A binder for this site on the DUF3703 domain-containing protein has to deal with two kinds of chemistry at once. The target's helices present leucines and valines, which favor being buried, close beside arginines, whose charges generally need water or a polar partner.

The target sequence is: MPPALLEAFTAEMAAARAPGPVAQRWRAAERAHILSQPWPWPHARTHGVMLRLALRDRDVRETVGQLVRLAVAAPGSAAGKYPDGNTGRTRAGLTTPMPIPDDLAALLREAGVALRP

The starting design, a 71-residue helical minibinder, is: SSPEEKLLAGALAVVEDMDDGDGKDSEPGRRMIRLVPDVMDEEKAAAGAAPDDFDGIDEEAVARKVLRRLA

Predicted structure:
Amino acid sequence: MPPALLEAFTAEMAAARAPGPVAQRWRAAERAHILSQPWPWPHARTHGVMLRLALRDRDVRETVGQLVRLAVAAPGSAAGKYPDGNTGRTRAGLTTPMPIPDDLAALLREAGVALRP
Amino acid sequence: SSPEEKLLAGALAVVEDMDDGDGKDSEPGRRMIRLVPDVMDEEKAAAGAAPDDFDGIDEEAVARKVLRRLA
């Protein structure tokens, strides 16, 4: 994972783990997921964080979806099979491409990650 | 107690394995990671869904089967 992307990813993961409003923690986890999908282990770790958030909220549906996503994240990244911009949330759908926020798209492009229009 | 509580407890064990372990010797976590793709393939076949039609697959059913096999 390139240094600038790793720095942004690490900051978002820290924010997702820190105490704070639920929406802010989920936003951070979603942004970390978007940045990490091309890399097997960072990608899987974002789903570990989301699983922990879902457990804290006692959200059964999100917990189920995160278990599935956690199990397939590393193989999917290794095979290059991941939907660009996907937030990683259960309601987003496992294979649904989503618009990438402009600041994250800039970071990904700077790191040499190919983005689909 | 309830199926939901058992699911949440099993999921917590997976998360704790990820945080405390370095990926060695965690039987529940390793079994879960190996089982999920197989159970997903079974559910796709049972539903008659196309290989890439994930929205036709009941993710909750997949996860519950995996957790039951781990328990």
């Amino acid at each position: 994972m390139p240094p600038a992307l790793l720095e942004a990813f690490t900051a978002e993961m820290a924010a997702a783990r820190a105490p704070g409003p639920v929406a802010q923690r989920w936003r951070a986890a979603e942004r970390a997921h978007i940045l990490s999908q091309p890399w097997p282990w960072p990608h899987a770790r974002t789903h570990g964080v989301m699983l922990r958030l879902a457990l804290r909220d006692r959200d059964v549906r999100e917990t189920v979806g995160q278990l599935v996503r956690l199990a397939v994240a590393a193989p999917g990244s290794a095979a290059g099979k991941y939907p660009d911009g996907n937030t990683g949330r259960t309601r987003a759908g496992l294979t649904t491409p989503m618009p990438i926020p402009d600041d994250l798209a800039a970071l990904l492009r700077e790191a040499g990650v190919a983005l689909r229009p | 107690s309830s199926p939901e509580e058992k699911l949440l407890a099993g999921a917590l064990a997976v998360v704790e394995d990820m945080d405390d372990g370095d990926g060695k010797d965690s039987e529940p976590g390793r079994r879960m990671i190996r089982l999920v793709p197989d159970v997903m393939d079974e559910e796709k076949a049972a539903a008659g869904a196309a290989p890439d039609d994930f929205d036709g697959i009941d993710e909750e059913a997949v996860a519950r089967k995996v957790l039951r096999r781990l328990a």

Every structure and outcome here is computed rather than measured. Each candidate makes one or two swaps in the incumbent, the best design so far. At first that is the starting design, which the model cannot place on the target with confidence.

What does Glu5Tyr do in the binder's first helix? It makes the design less likely to bind, by the model, and is dropped. An acid gives way to an aromatic ring, but neither version has a reliable pose, so no contacts can explain the result.

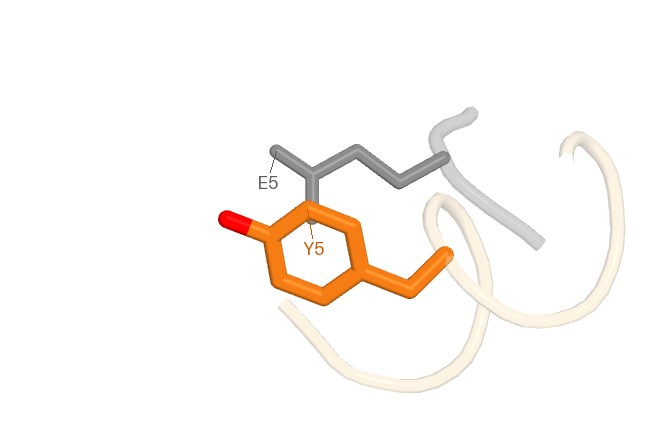
Glu5Tyr, with the old binder laid onto the new pose, the old side chain gray and the new one orange; target residues, blue in other close-ups, are too distant to appear. Throughout, dashed lines are the polar contacts of just the one model drawn; some don't hold up in repeat predictions, and the text doesn't count them.

How about Asp19Glu in the first helix, paired with Ile57Leu in a loop? The pair is predicted to be beneficial, and this candidate becomes the incumbent. There is now a credible pose, in which Glu19 forms a salt bridge with target Arg52, while Leu57 makes no consistent contact. Glutamate's extra carbon may supply the reach for that bridge, though neither swap is tested alone.

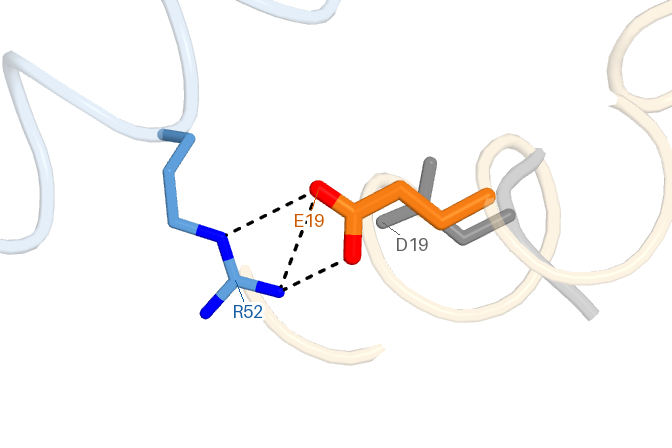
Asp19Glu beside target Arg52.

What happens with Ala11Met, midway along the first helix? The swap is predicted to be deleterious. Ala11 sits against target Leu55 and Leu67, and with methionine there the placement becomes uncertain. The space between those leucines probably has little room for a long side chain.

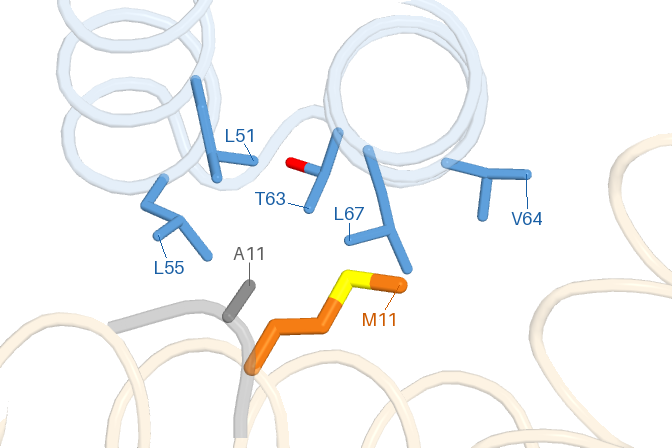
Ala11Met among target Leu51, Leu55, Thr63, Val64 and Leu67.

Does Asp25Pro, in the loop after the first helix, matter? By the model, this candidate is far more likely to bind, and it takes over as incumbent. Neither residue keeps a contact with the target, but the packing shifts elsewhere. Binder Leu7 gains target Val60 as binder Leu8 loses it, binder Val14 gains target Leu51, and binder Ala11 leaves target Leu67. Binder Met32 moves from target Leu70 to Leu67. Proline restricts the backbone, so it may work by stiffening the loop and adjusting how the helices sit.

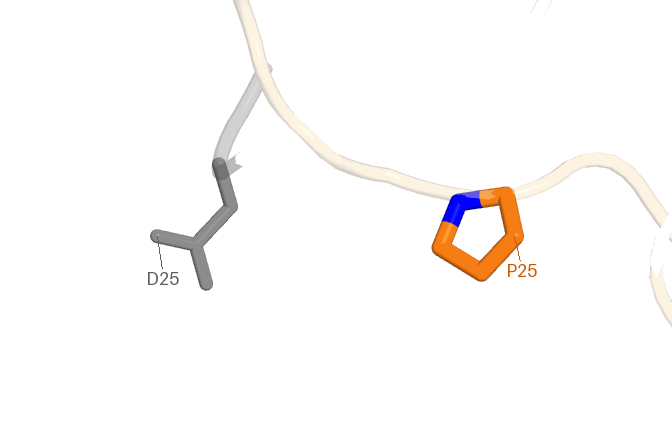
Asp25Pro, with the old binder laid onto the new pose and no target residue near enough to draw.

What comes of combining Val15Glu with Glu19Asp? The prediction is strongly deleterious. In the incumbent, Val15 nestles against target Leu51, Arg52 and Leu55 while Glu19 pairs with Arg52; the candidate has no dependable pose. Putting a charge among leucines and shortening the bridging acid could both contribute.

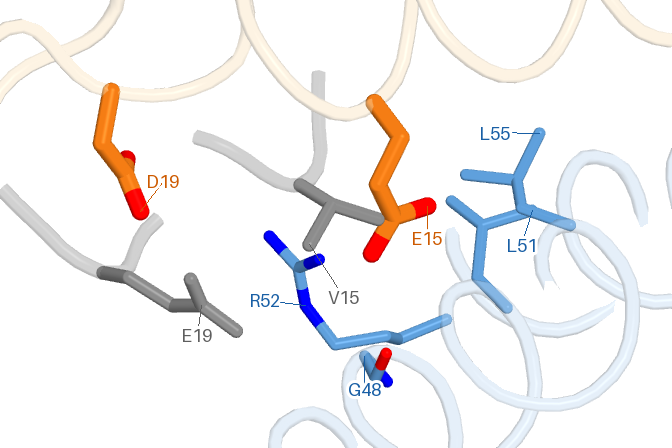
Val15Glu and Glu19Asp, overlaid on the earlier pose with target Gly48, Leu51, Arg52 and Leu55.

How does Leu8Glu fare in the first helix? It leaves the design much less likely to bind, by the model. Leu8 lies against target Leu55, Arg58 and Thr63. Glutamate keeps Leu55 and forms a salt bridge with Arg58, but gives up Thr63. Binder Glu4 and Leu7 also lose target Val60, and binder Val14 loses target Leu67. The new charge pair apparently cannot repay the lost packing.

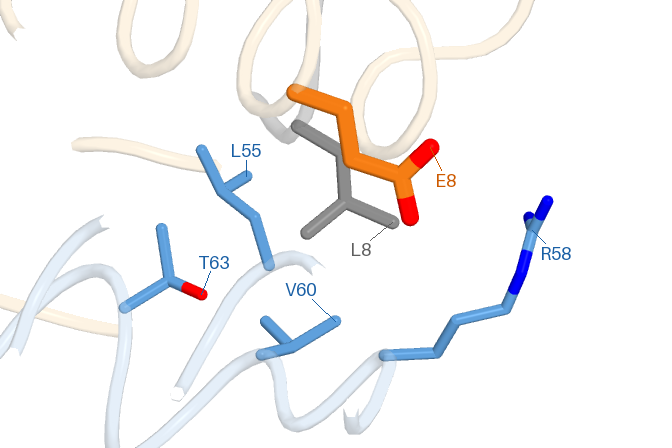
Leu8Glu with target Leu55, Arg58, Val60 and Thr63.

And Leu7Ile, one position earlier? This swap is predicted to be highly deleterious. Leucine reaches target Val60, Thr63 and Val64, whereas isoleucine keeps only Val64. Binder Leu8 picks up Val60, but binder Val15, Glu60 and Leu67 lose their packing against target Leu55, Arg61 and Val60, respectively. The two side chains are isomers, so the likely cause is shape: isoleucine branches closer to the backbone.

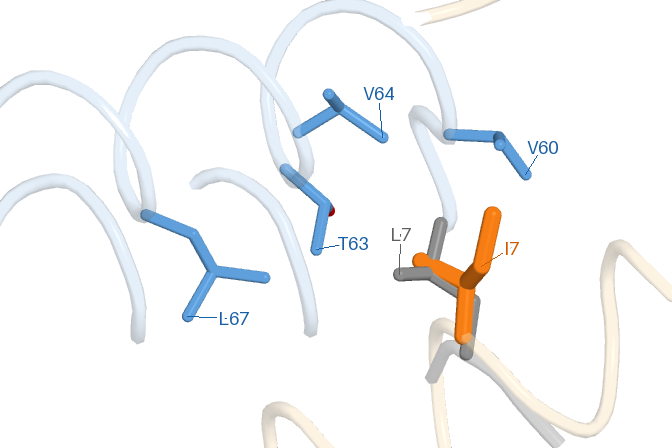
Leu7Ile with target Val60, Thr63, Val64 and Leu67.

What if Met40Asn in the second helix joins Glu59Ile in the third? Binding becomes far less likely, by the model. Met40 covers target Val68 and Glu59 makes a salt bridge with target Arg69, but the candidate cannot be placed reliably. Each swap removes the chemistry that suits its partner, and either could be responsible.

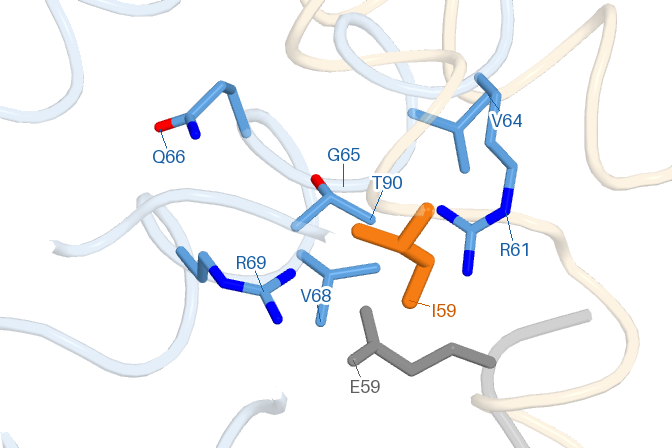
Glu59Ile, overlaid on the earlier pose near target Gly65, Val68, Arg69 and Thr90.

Where does Ala63Leu, in the third helix, rank? It falls far below the incumbent in predicted likelihood of binding. Alanine's methyl group fits against target Arg61 and Val64, and with leucine the model finds no convincing pose. The helices may approach too closely here to admit the added bulk.

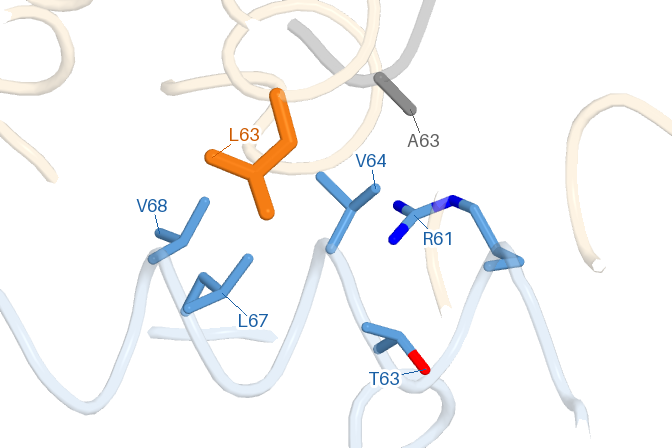
Ala63Leu, overlaid on the earlier pose near target Arg61, Val64 and Val68.

What is the effect of Leu12Thr, in the first helix, together with Glu59Gly? The combination is predicted to be very deleterious. Thr12 only grazes target Leu55, where leucine rests firmly, and Gly59 forfeits the bridge to target Arg69. Binder Leu8 also loses target Arg58. Both new residues favor helices less than those they replace, which may add to the cost.

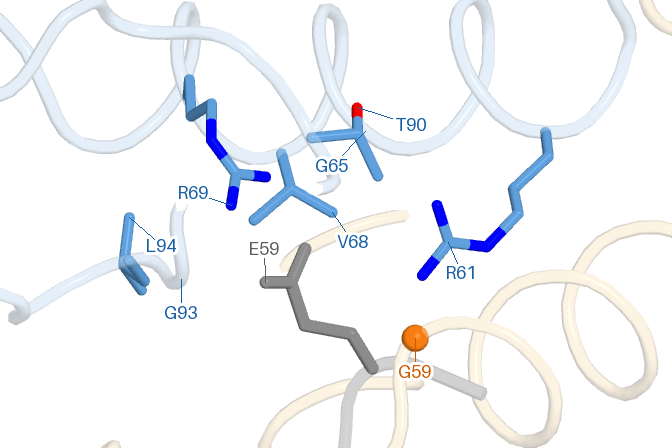
Glu59Gly with nearby target residues including Gly65, Val68, Arg69 and Thr90.

How do Glu19Gln and the second-helix swap Val36Leu perform together? The model rates this candidate much less likely to bind. The incumbent's Glu19 pairs with target Arg52 and its Val36 contacts target Leu67 and Val68; after the swaps, the pose is uncertain. Lost charge at one position and crowding at the other are both plausible, and cannot be separated.

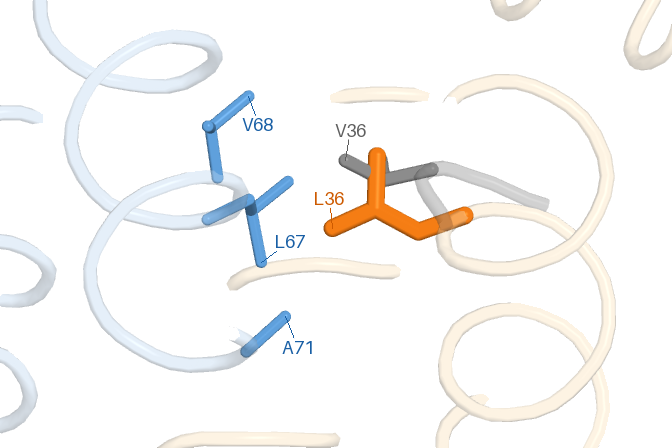
Val36Leu with target Leu67, Val68 and Ala71.

What about Ile33Met in the second helix? It is predicted to be beneficial and is carried forward in a new incumbent. Isoleucine only brushes target Leu70, while methionine settles against both Leu70 and Ala71. Its longer, flexible chain seems to reach a nonpolar patch that the branched one largely misses.

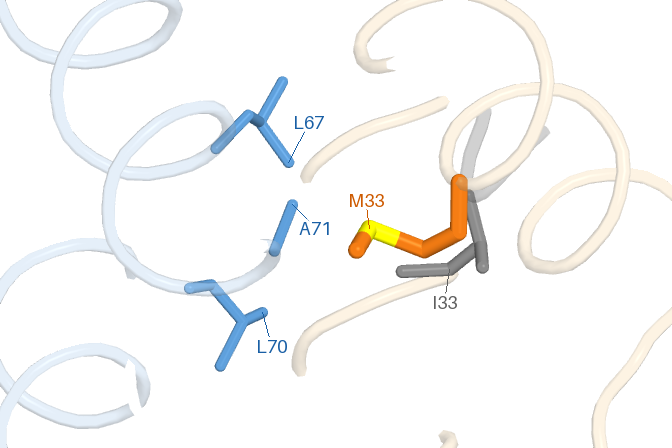
Ile33Met with target Leu67, Leu70 and Ala71.

What follows from Leu7Met plus Met33Tyr? The design is far less likely to bind, by the model. Leu7 lies on target Val60, Thr63 and Val64, and Met33 on target Leu70 and Ala71, but their replacements yield no trustworthy pose. Either patch may be selective about side-chain shape.

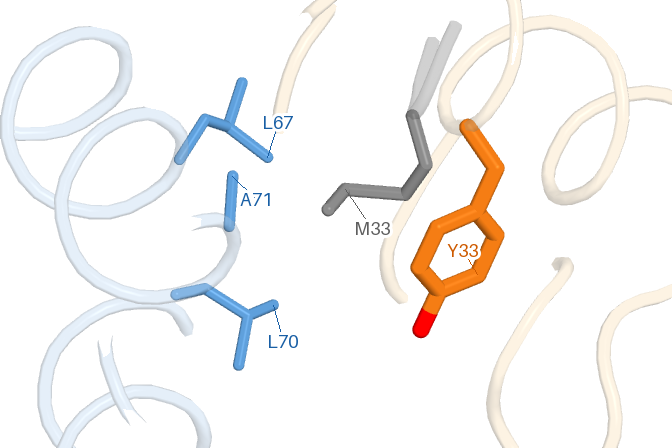
Met33Tyr, overlaid on the earlier pose with target Leu67, Leu70 and Ala71.

How does Leu8Arg compare with the incumbent? It is predicted to be neutral and is not kept. Arginine preserves leucine's packing against target Leu55 and adds a hydrogen bond to that residue's backbone. However, it no longer packs against target Arg58 or Thr63, its positive charge sits near that of Arg58, and binder Leu7 loses target Val60. The gains and losses may roughly cancel.

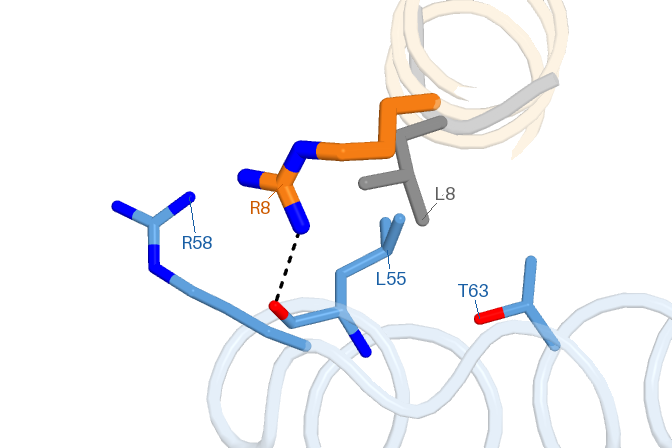
Leu8Arg with target Leu55, Arg58 and Thr63.

What do Leu8Phe and the loop swap Phe54Leu do as a pair? The candidate is about as likely to bind as the incumbent, by the model, so the incumbent stays. Phe8 retains leucine's partners and adds target Asp59 and Val60, while binder Ala11 gains target Leu51. Leu54 meets target Val72 and Leu94, just as phenylalanine does. The added contacts bring no clear advantage, though one swap could be masking the other.

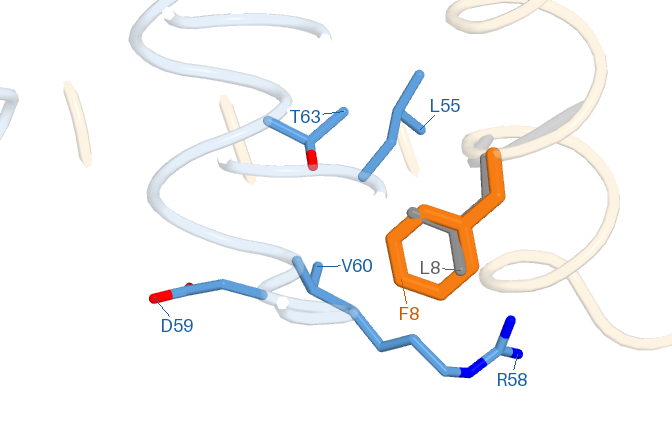
Leu8Phe with target Leu55, Arg58, Asp59, Val60 and Thr63.

What does Glu59Asn do on its own? The model predicts it to be deleterious. The salt bridge with target Arg69 gives way to glancing contacts with target Val68, Arg69 and Thr90. Because this swap stands alone, it is the clearest sign that glutamate's charge, reach or both are useful here, consistent with the paired isoleucine and glycine results.

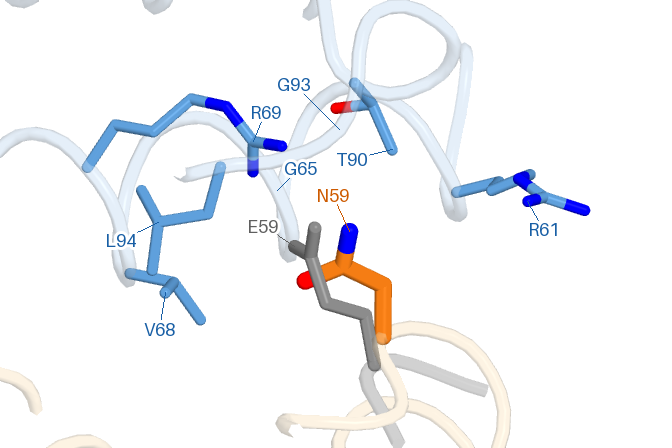
Glu59Asn with nearby target residues including Val68, Arg69 and Thr90.

Does Leu12Arg change the picture? Its predicted effect is neutral, and leucine stays. Arginine only skims target Leu55, so leucine's closer packing there appears dispensable. The similarly weakened contact of Thr12 is therefore unlikely to be the whole explanation for that earlier pair's result.

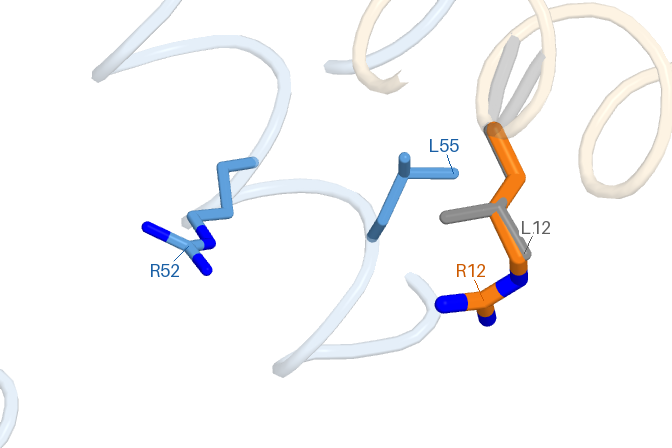
Leu12Arg with target Arg52 and Leu55.

How does the third helix take Val62Tyr? Binding is much less likely, by the model. Valine lightly touches target Val64 and Val68, and tyrosine packs more fully against Val68. Meanwhile binder Val36 loses that same Val68, and binder Glu60 loses its packing with target Arg61. The ring may win its own contact by displacing others.

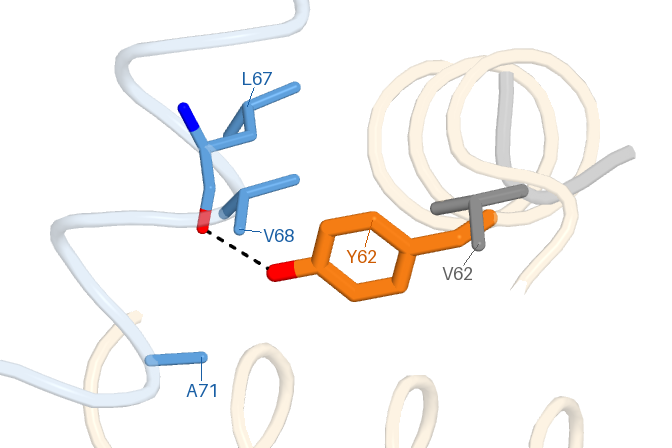
Val62Tyr, with the old binder laid onto the new pose beside target Leu67, Val68 and Ala71.

What happens with Pro37Leu in the second helix? The swap is predicted to be neutral, leaving the incumbent in place. Leucine rests on target Ala71, which proline scarcely reaches. The contacts do not explain why this closer fit brings no benefit.

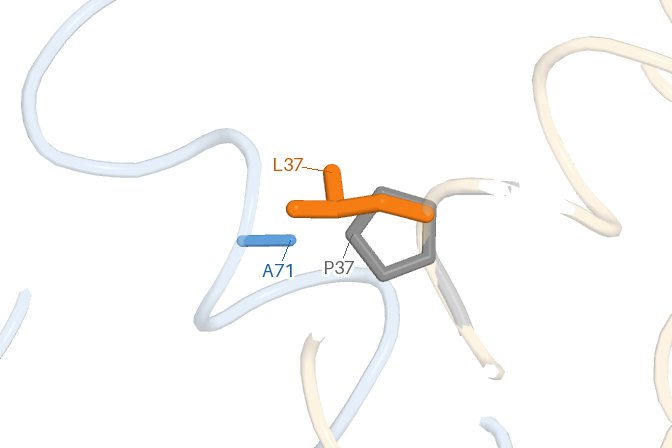
Pro37Leu beside target Ala71.

The best design overall is the Ile33Met candidate, which also carries Asp19Glu, Asp25Pro and Ile57Leu. By the model, it is far more likely to bind than the start, and its interface is predicted with confidence.

Its sequence is: SSPEEKLLAGALAVVEDMEDGDGKPSEPGRRMMRLVPDVMDEEKAAAGAAPDDFDGLDEEAVARKVLRRLA

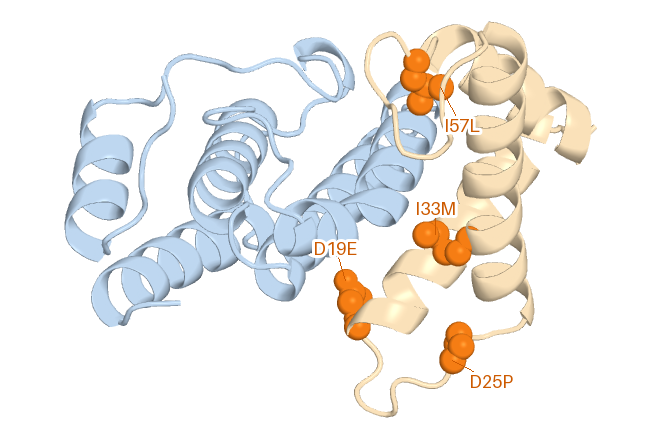
The whole final complex, with the target pale blue, the binder pale orange and side chains that differ from the start as orange spheres.

For this target, the predictions favor a closely fitted nonpolar face. On the binder's first helix, Leu7, Leu8, Ala11, Val14, Val15 and Met18 cover a surface that includes target Leu51, Leu55, Val60, Val64, Leu67 and Leu70. On the second, Met32, Met33, Val36 and Met40 cover target Leu67, Val68, Leu70 and Ala71. Binder Ala63 and Leu67 add packing from the third helix, and binder Phe54 reaches target Val72 and Leu94. Around this face, the model favors glutamates at binder positions 19 and 59, paired with target Arg52 and Arg69, and it places binder Glu60 against target Arg61.

Shape counts along with polarity. The predictions prefer leucine to isoleucine at binder position 7, methionine to isoleucine at 33, and proline to aspartate at 25, away from the interface. There is more freedom at 12 and 37, and some at 8, which accepts arginine but not glutamate. The changes to avoid are added bulk at 11, 62 and 63, loss of the acid at 59, and swaps that gain one contact at the expense of the packing around it.